The target is an IPT/TIG domain-containing protein from Bacteroidota, possibly just one domain of it: MKKTLLLALAGIVFSCSKNDTPAPNPDPGVPGNPVTLRISSVSPEIGDPSATITITGTGFNLNAAANEVKAGNYTAAVKTASATTLVVTLPADMEGGLYDIIVKANNKVATSEDAFLCMRW

The starting binder is a nanobody of 114 residues: QVQLVESGGGLVQAGGSLRLSCAASGSIDSVEYAGWYRQAPGKQRELVAAILFGDRISYADSVKGRFTLSRDNAKNTVYLQMNSLKPEDTAVYYCNVKHGRHYWGQGTQVTVSS

The site combines the target's strand residues G97, L98, L117 and C118 with loop residues E45, I46, N73, G96, D114, M119, R120 and W121. Numbering is sequential along each chain, with no antibody scheme applied. All structures and outcomes here are computed, and no affinity has been measured. Each variant is made from the baseline, the best design so far. At first that is the starting nanobody, which has no reliable placement on the target.

The variant with R56K in CDR2 and K98D in CDR3 is predicted to underperform the baseline. One swap keeps a positive charge and the other reverses one. Neither design docks convincingly, so contacts cannot explain the difference, and both swaps are dropped.

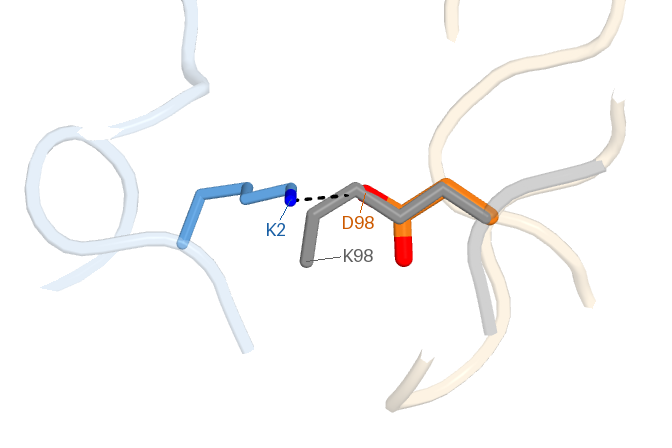
K98D near target K2, with the old binder laid onto the new pose, the old side chain gray, the new one orange and target residues blue. Throughout, dashed lines are the polar contacts of just the one model drawn; only those that persist from model to model count as bonds in the text.

With G54D in CDR2, predicted binding improves, and this becomes the baseline. The nanobody now has a definable pose, yet D54 makes no consistent contact with the target. Replacing a flexible glycine may restrain the loop, but that is only an inference.

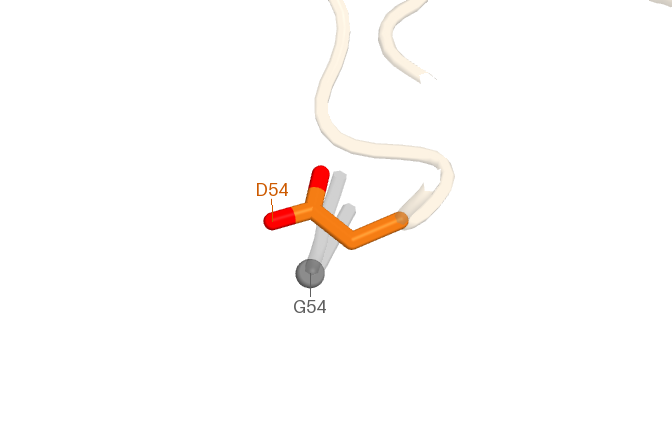
G54D, with no target residue close enough to draw.

If the binder is given Y33F in CDR1, it is expected to bind worse. Both rings lie against target I46 and L117, so the contacts do not account for the loss. The missing hydroxyl presumably matters in some subtler way, and tyrosine stays.

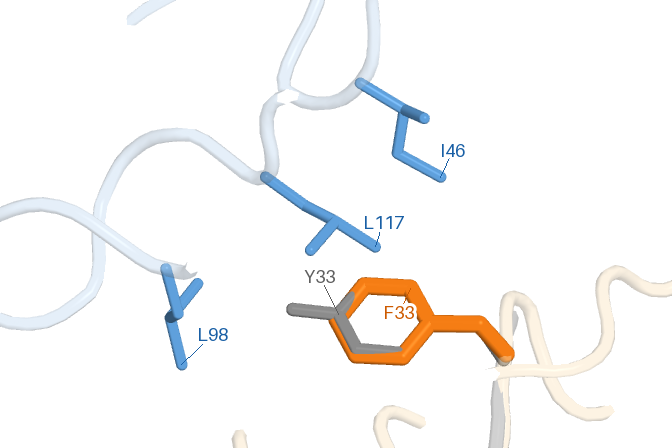
Y33F with target I46, L98 and L117.

The K98N variant is modelled as falling far below the baseline. The binder's K98 forms a salt bridge with target E45, and with asparagine there the pose becomes uncertain. A short, neutral amide has neither the reach nor the charge of lysine, which suggests that this ion pair helps anchor the complex.

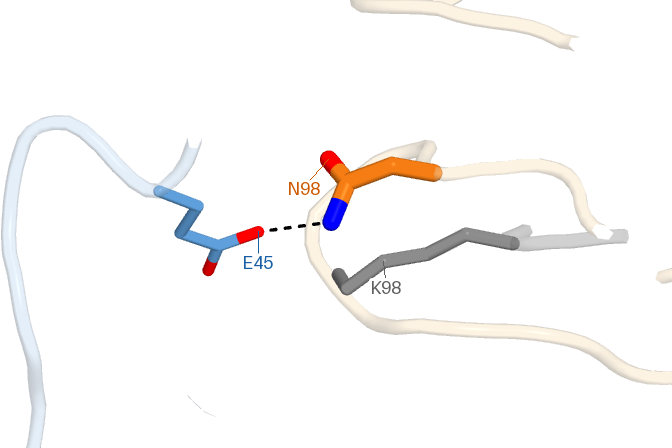
K98N with target E45.

With I57M in CDR2, predicted binding is essentially unchanged. Isoleucine only grazes target W121, and methionine does the same, so a different hydrophobic shape seems to have little to act on. I57 stays.

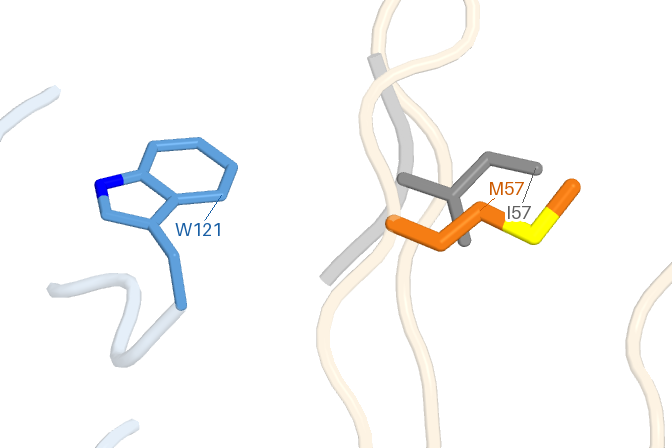
I57M with target W121.

Given Y33W together with S58G in CDR2, the binder is expected to bind far worse. In the baseline, Y33 rests on target I46 and L117, while S58 lies against target M119 and W121 and hydrogen-bonds to the backbone of R120. The variant has no dependable pose. The larger indole may crowd its site, or glycine may give up useful contacts and loosen the chain, but the two effects cannot be separated.

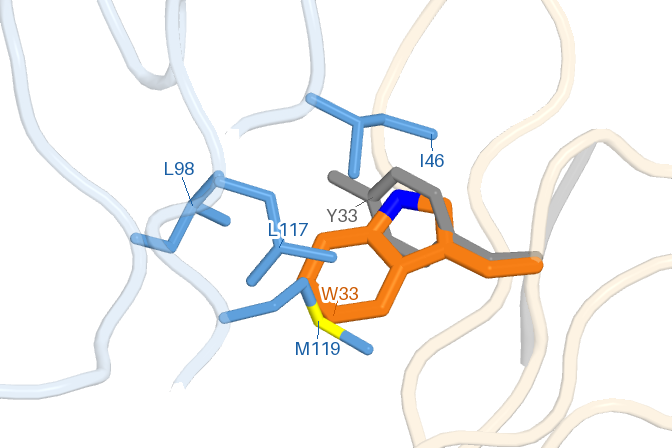
Y33W with target I46, L98, L117 and M119, the variant laid onto the earlier design's pose.

Pairing K98N with H102L, both in CDR3, gives a variant predicted to underperform the baseline by a wide margin. It no longer docks reliably. The baseline's H102 touches target L98 and D114 and hydrogen-bonds to the D114 backbone, something a leucine side chain cannot do. However, K98N alone already causes a large drop, so this says little about leucine.

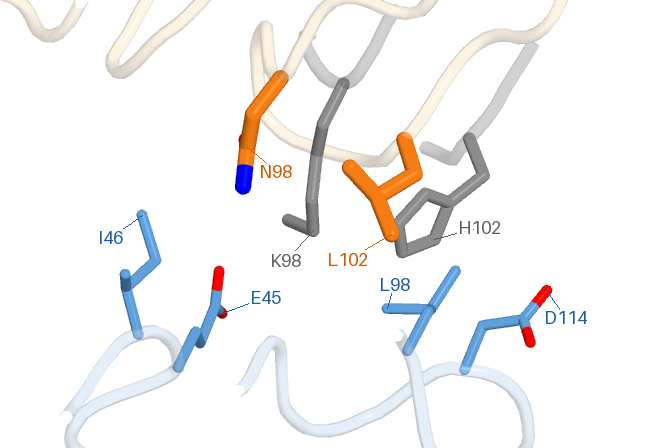
H102L and K98N with target E45, I46, L98 and D114.

With H102N, predicted binding improves greatly, and the swap is carried forward. Asparagine gives up histidine's contact with target L98 but still sits against D114 and hydrogen-bonds to its backbone. The pose shifts, and the binder's framework W104 gains a hydrogen bond to D114. A smaller polar side chain probably lets the nanobody settle more favorably around this aspartate.

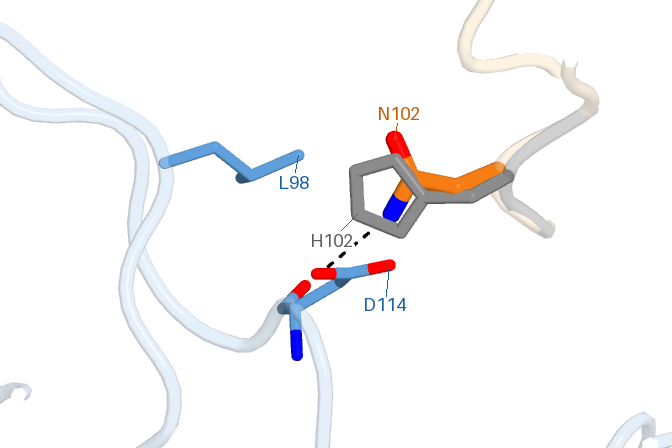
H102N with target L98 and D114, the old binder laid onto the new pose.

If the binder is given D29A in CDR1, it is expected to bind much as before. Neither residue engages the target consistently, so the lost charge appears unimportant. The baseline keeps D29.

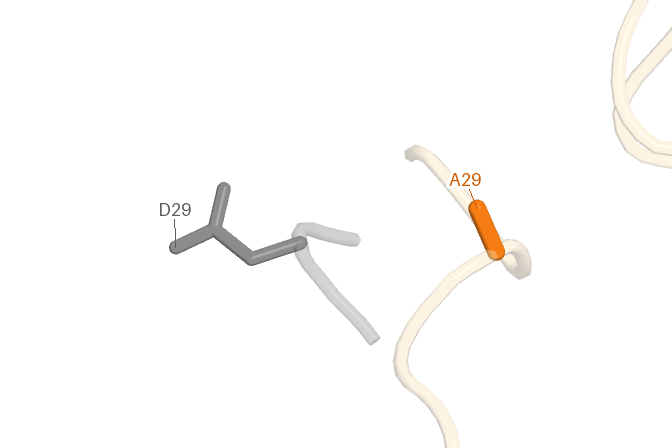
D29A, the old binder laid onto the new pose, with no target residue close enough to draw.

The variant combining V31A in CDR1 with S58D is predicted to outperform the baseline, and both swaps are kept. Position 31 has no lasting target contact before or after. D58 retains serine's contact with target M119 and the hydrogen bond to the R120 backbone, and now packs against R120 too. The binder's framework Y37 also comes to rest on target G97. An acid beside an arginine is plausible chemistry, though no salt bridge is seen and neither swap can be credited alone.

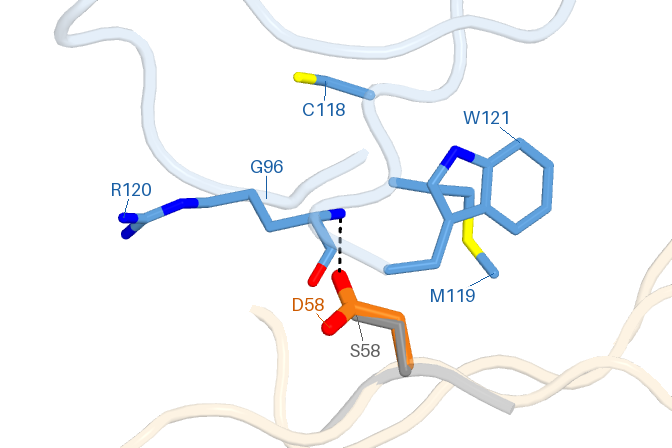
S58D with target G96, C118, M119, R120 and W121.

With I57L, modelled binding stays about level, and isoleucine is retained. In the current pose either side chain just brushes target M119. As with methionine, the position seems too peripheral for hydrophobic shape to matter.

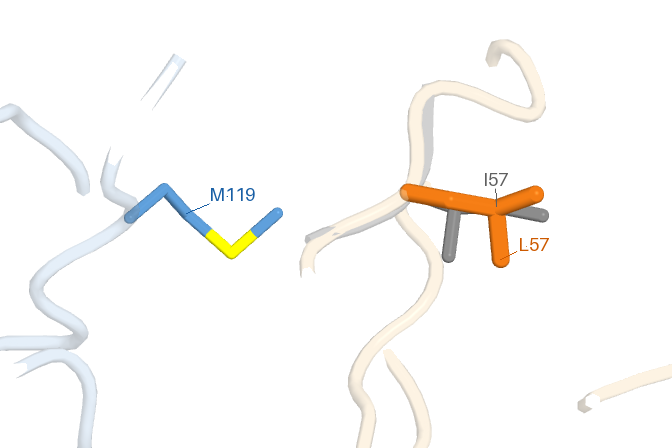
I57L with target M119.

Given Y33I, the binder is expected to bind far worse. Y33 now spans target I46, L98 and L117. Isoleucine keeps I46 and L117 but loses L98, and the binder's L52 also comes away from I46. A short, branched side chain apparently cannot cover this hydrophobic patch as the ring does. Since phenylalanine also falls short, the preference seems to be for tyrosine itself.

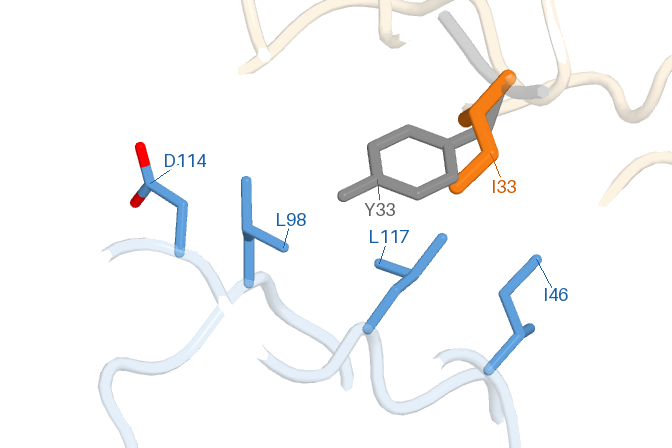
Y33I with target I46, L98, D114 and L117.

The variant with A50L and D58E, both in CDR2, is predicted to trail the baseline badly. A50 touches only target M119, whereas leucine also reaches L117 and W121. E58 lies on target W121, abandoning M119, R120 and the backbone hydrogen bond. Elsewhere, the binder's framework L47 moves from target G96 and G97 to W121, and target L98 loses binder Y33 while gaining N102. The larger side chains seem to rearrange the interface, and the new contacts evidently do not compensate.

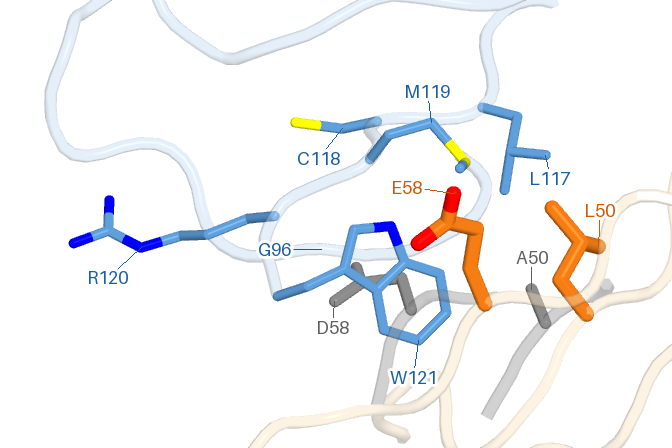
D58E and A50L with target G96, L117, C118, M119, R120 and W121.

With D29A plus G100D in CDR3, predicted binding holds about steady. Neither position contacts the target consistently in either design. The binder's Y37 picks up a hydrogen bond to the backbone of target L98 without a clear benefit, and neither swap is kept.

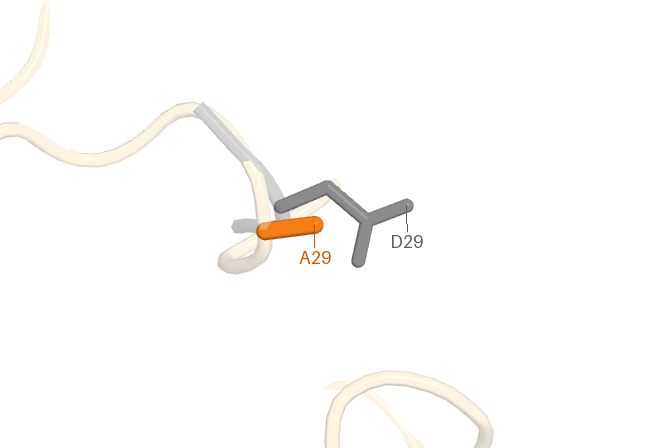
D29A, the old binder laid onto the new pose, with no target residue near enough to show.

If the binder is given D58E alone, it is expected to bind far worse. D58's fit against target M119 and R120 gives way to an uncertain pose. The charge is unchanged, so the extra methylene probably puts the carboxylate out of position. This swap could by itself account for the drop when paired with A50L, leaving the effect of that leucine unresolved.

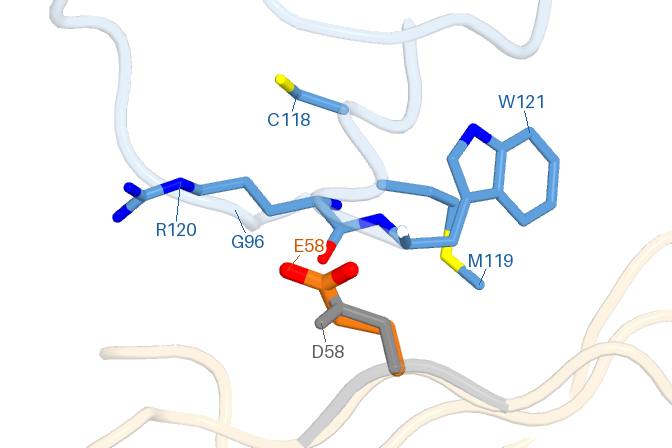
D58E with target G96, C118, M119, R120 and W121, the variant laid onto the earlier design's pose.

The A34M variant, in CDR1, is predicted to perform like the baseline. Although it neighbors Y33, position 34 makes no sustained target contact with either side chain. The added bulk seems tolerated, and alanine stays.

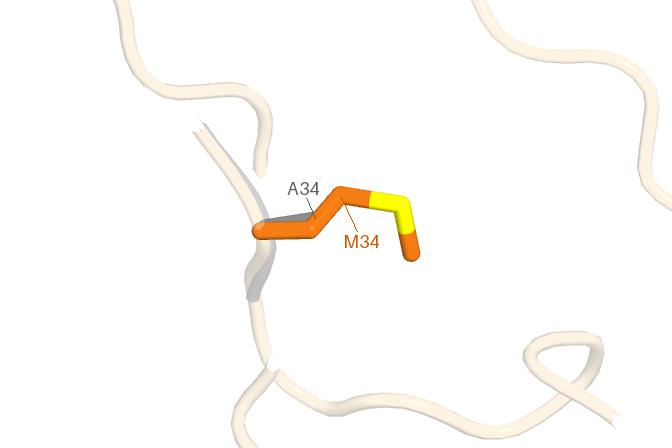
A34M, with no target residue close enough to draw.

With L52F and D58F in CDR2, predicted binding deteriorates sharply and no convincing pose remains. In the baseline, L52 nestles among target I46, M119 and W121, with D58 against M119 and R120. Either ring could crowd this region, and phenylalanine at 58 also offers no side-chain hydrogen bond. Their separate effects are unknown, and both are discarded.

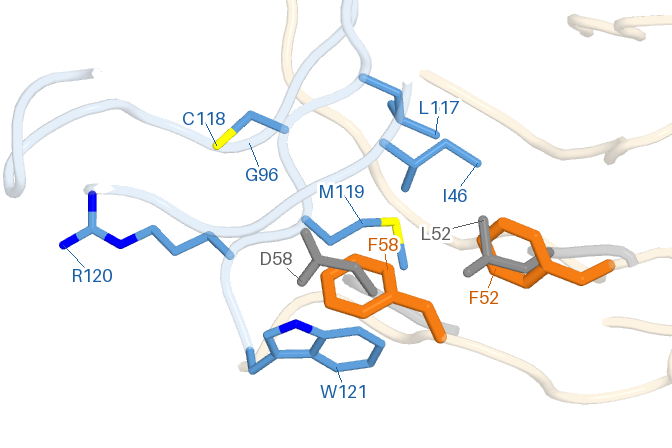
D58F and L52F with target I46, G96, L117, C118, M119, R120 and W121.

The best design carries V31A, G54D, S58D and H102N. It has a confidently modelled interface and is predicted to bind far better than the start: QVQLVESGGGLVQAGGSLRLSCAASGSIDSAEYAGWYRQAPGKQRELVAAILFDDRIDYADSVKGRFTLSRDNAKNTVYLQMNSLKPEDTAVYYCNVKHGRNYWGQGTQVTVSS

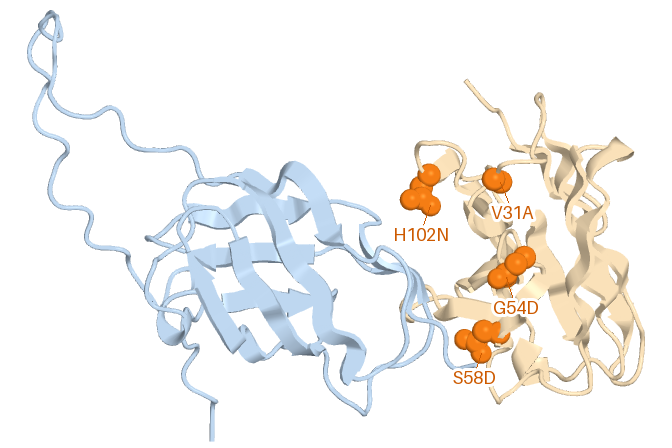
The whole final complex, target pale blue and binder pale orange, with side chains that differ from the start as orange spheres.

The predictions favor a binder that covers the target's hydrophobic surface and secures it with well-placed polar groups. Binder Y33 spans target I46, L98 and L117, and both phenylalanine and isoleucine do worse there. In CDR2, L52 meets target I46, M119 and W121, A50 touches M119, and R56 lies on W121, though none of these is varied alone. The framework contributes too, with Y37 on target G97 and L98, L47 on G96 and G97, and W104 on L98.

For polar anchors, the models prefer a long, positive lysine at binder position 98 to pair with target E45, and a compact asparagine at 102 to bond with the D114 backbone while W104 also bonds to D114. They prefer a short polar side chain at 58 against the target's R120 backbone, with aspartate in the best design. D54 helps without a steady contact, while binder positions 29, 34, 57 and 100 appear indifferent to the swaps tried. The changes to avoid, by these predictions, are replacing Y33, removing the charge at K98 and lengthening D58, even to glutamate.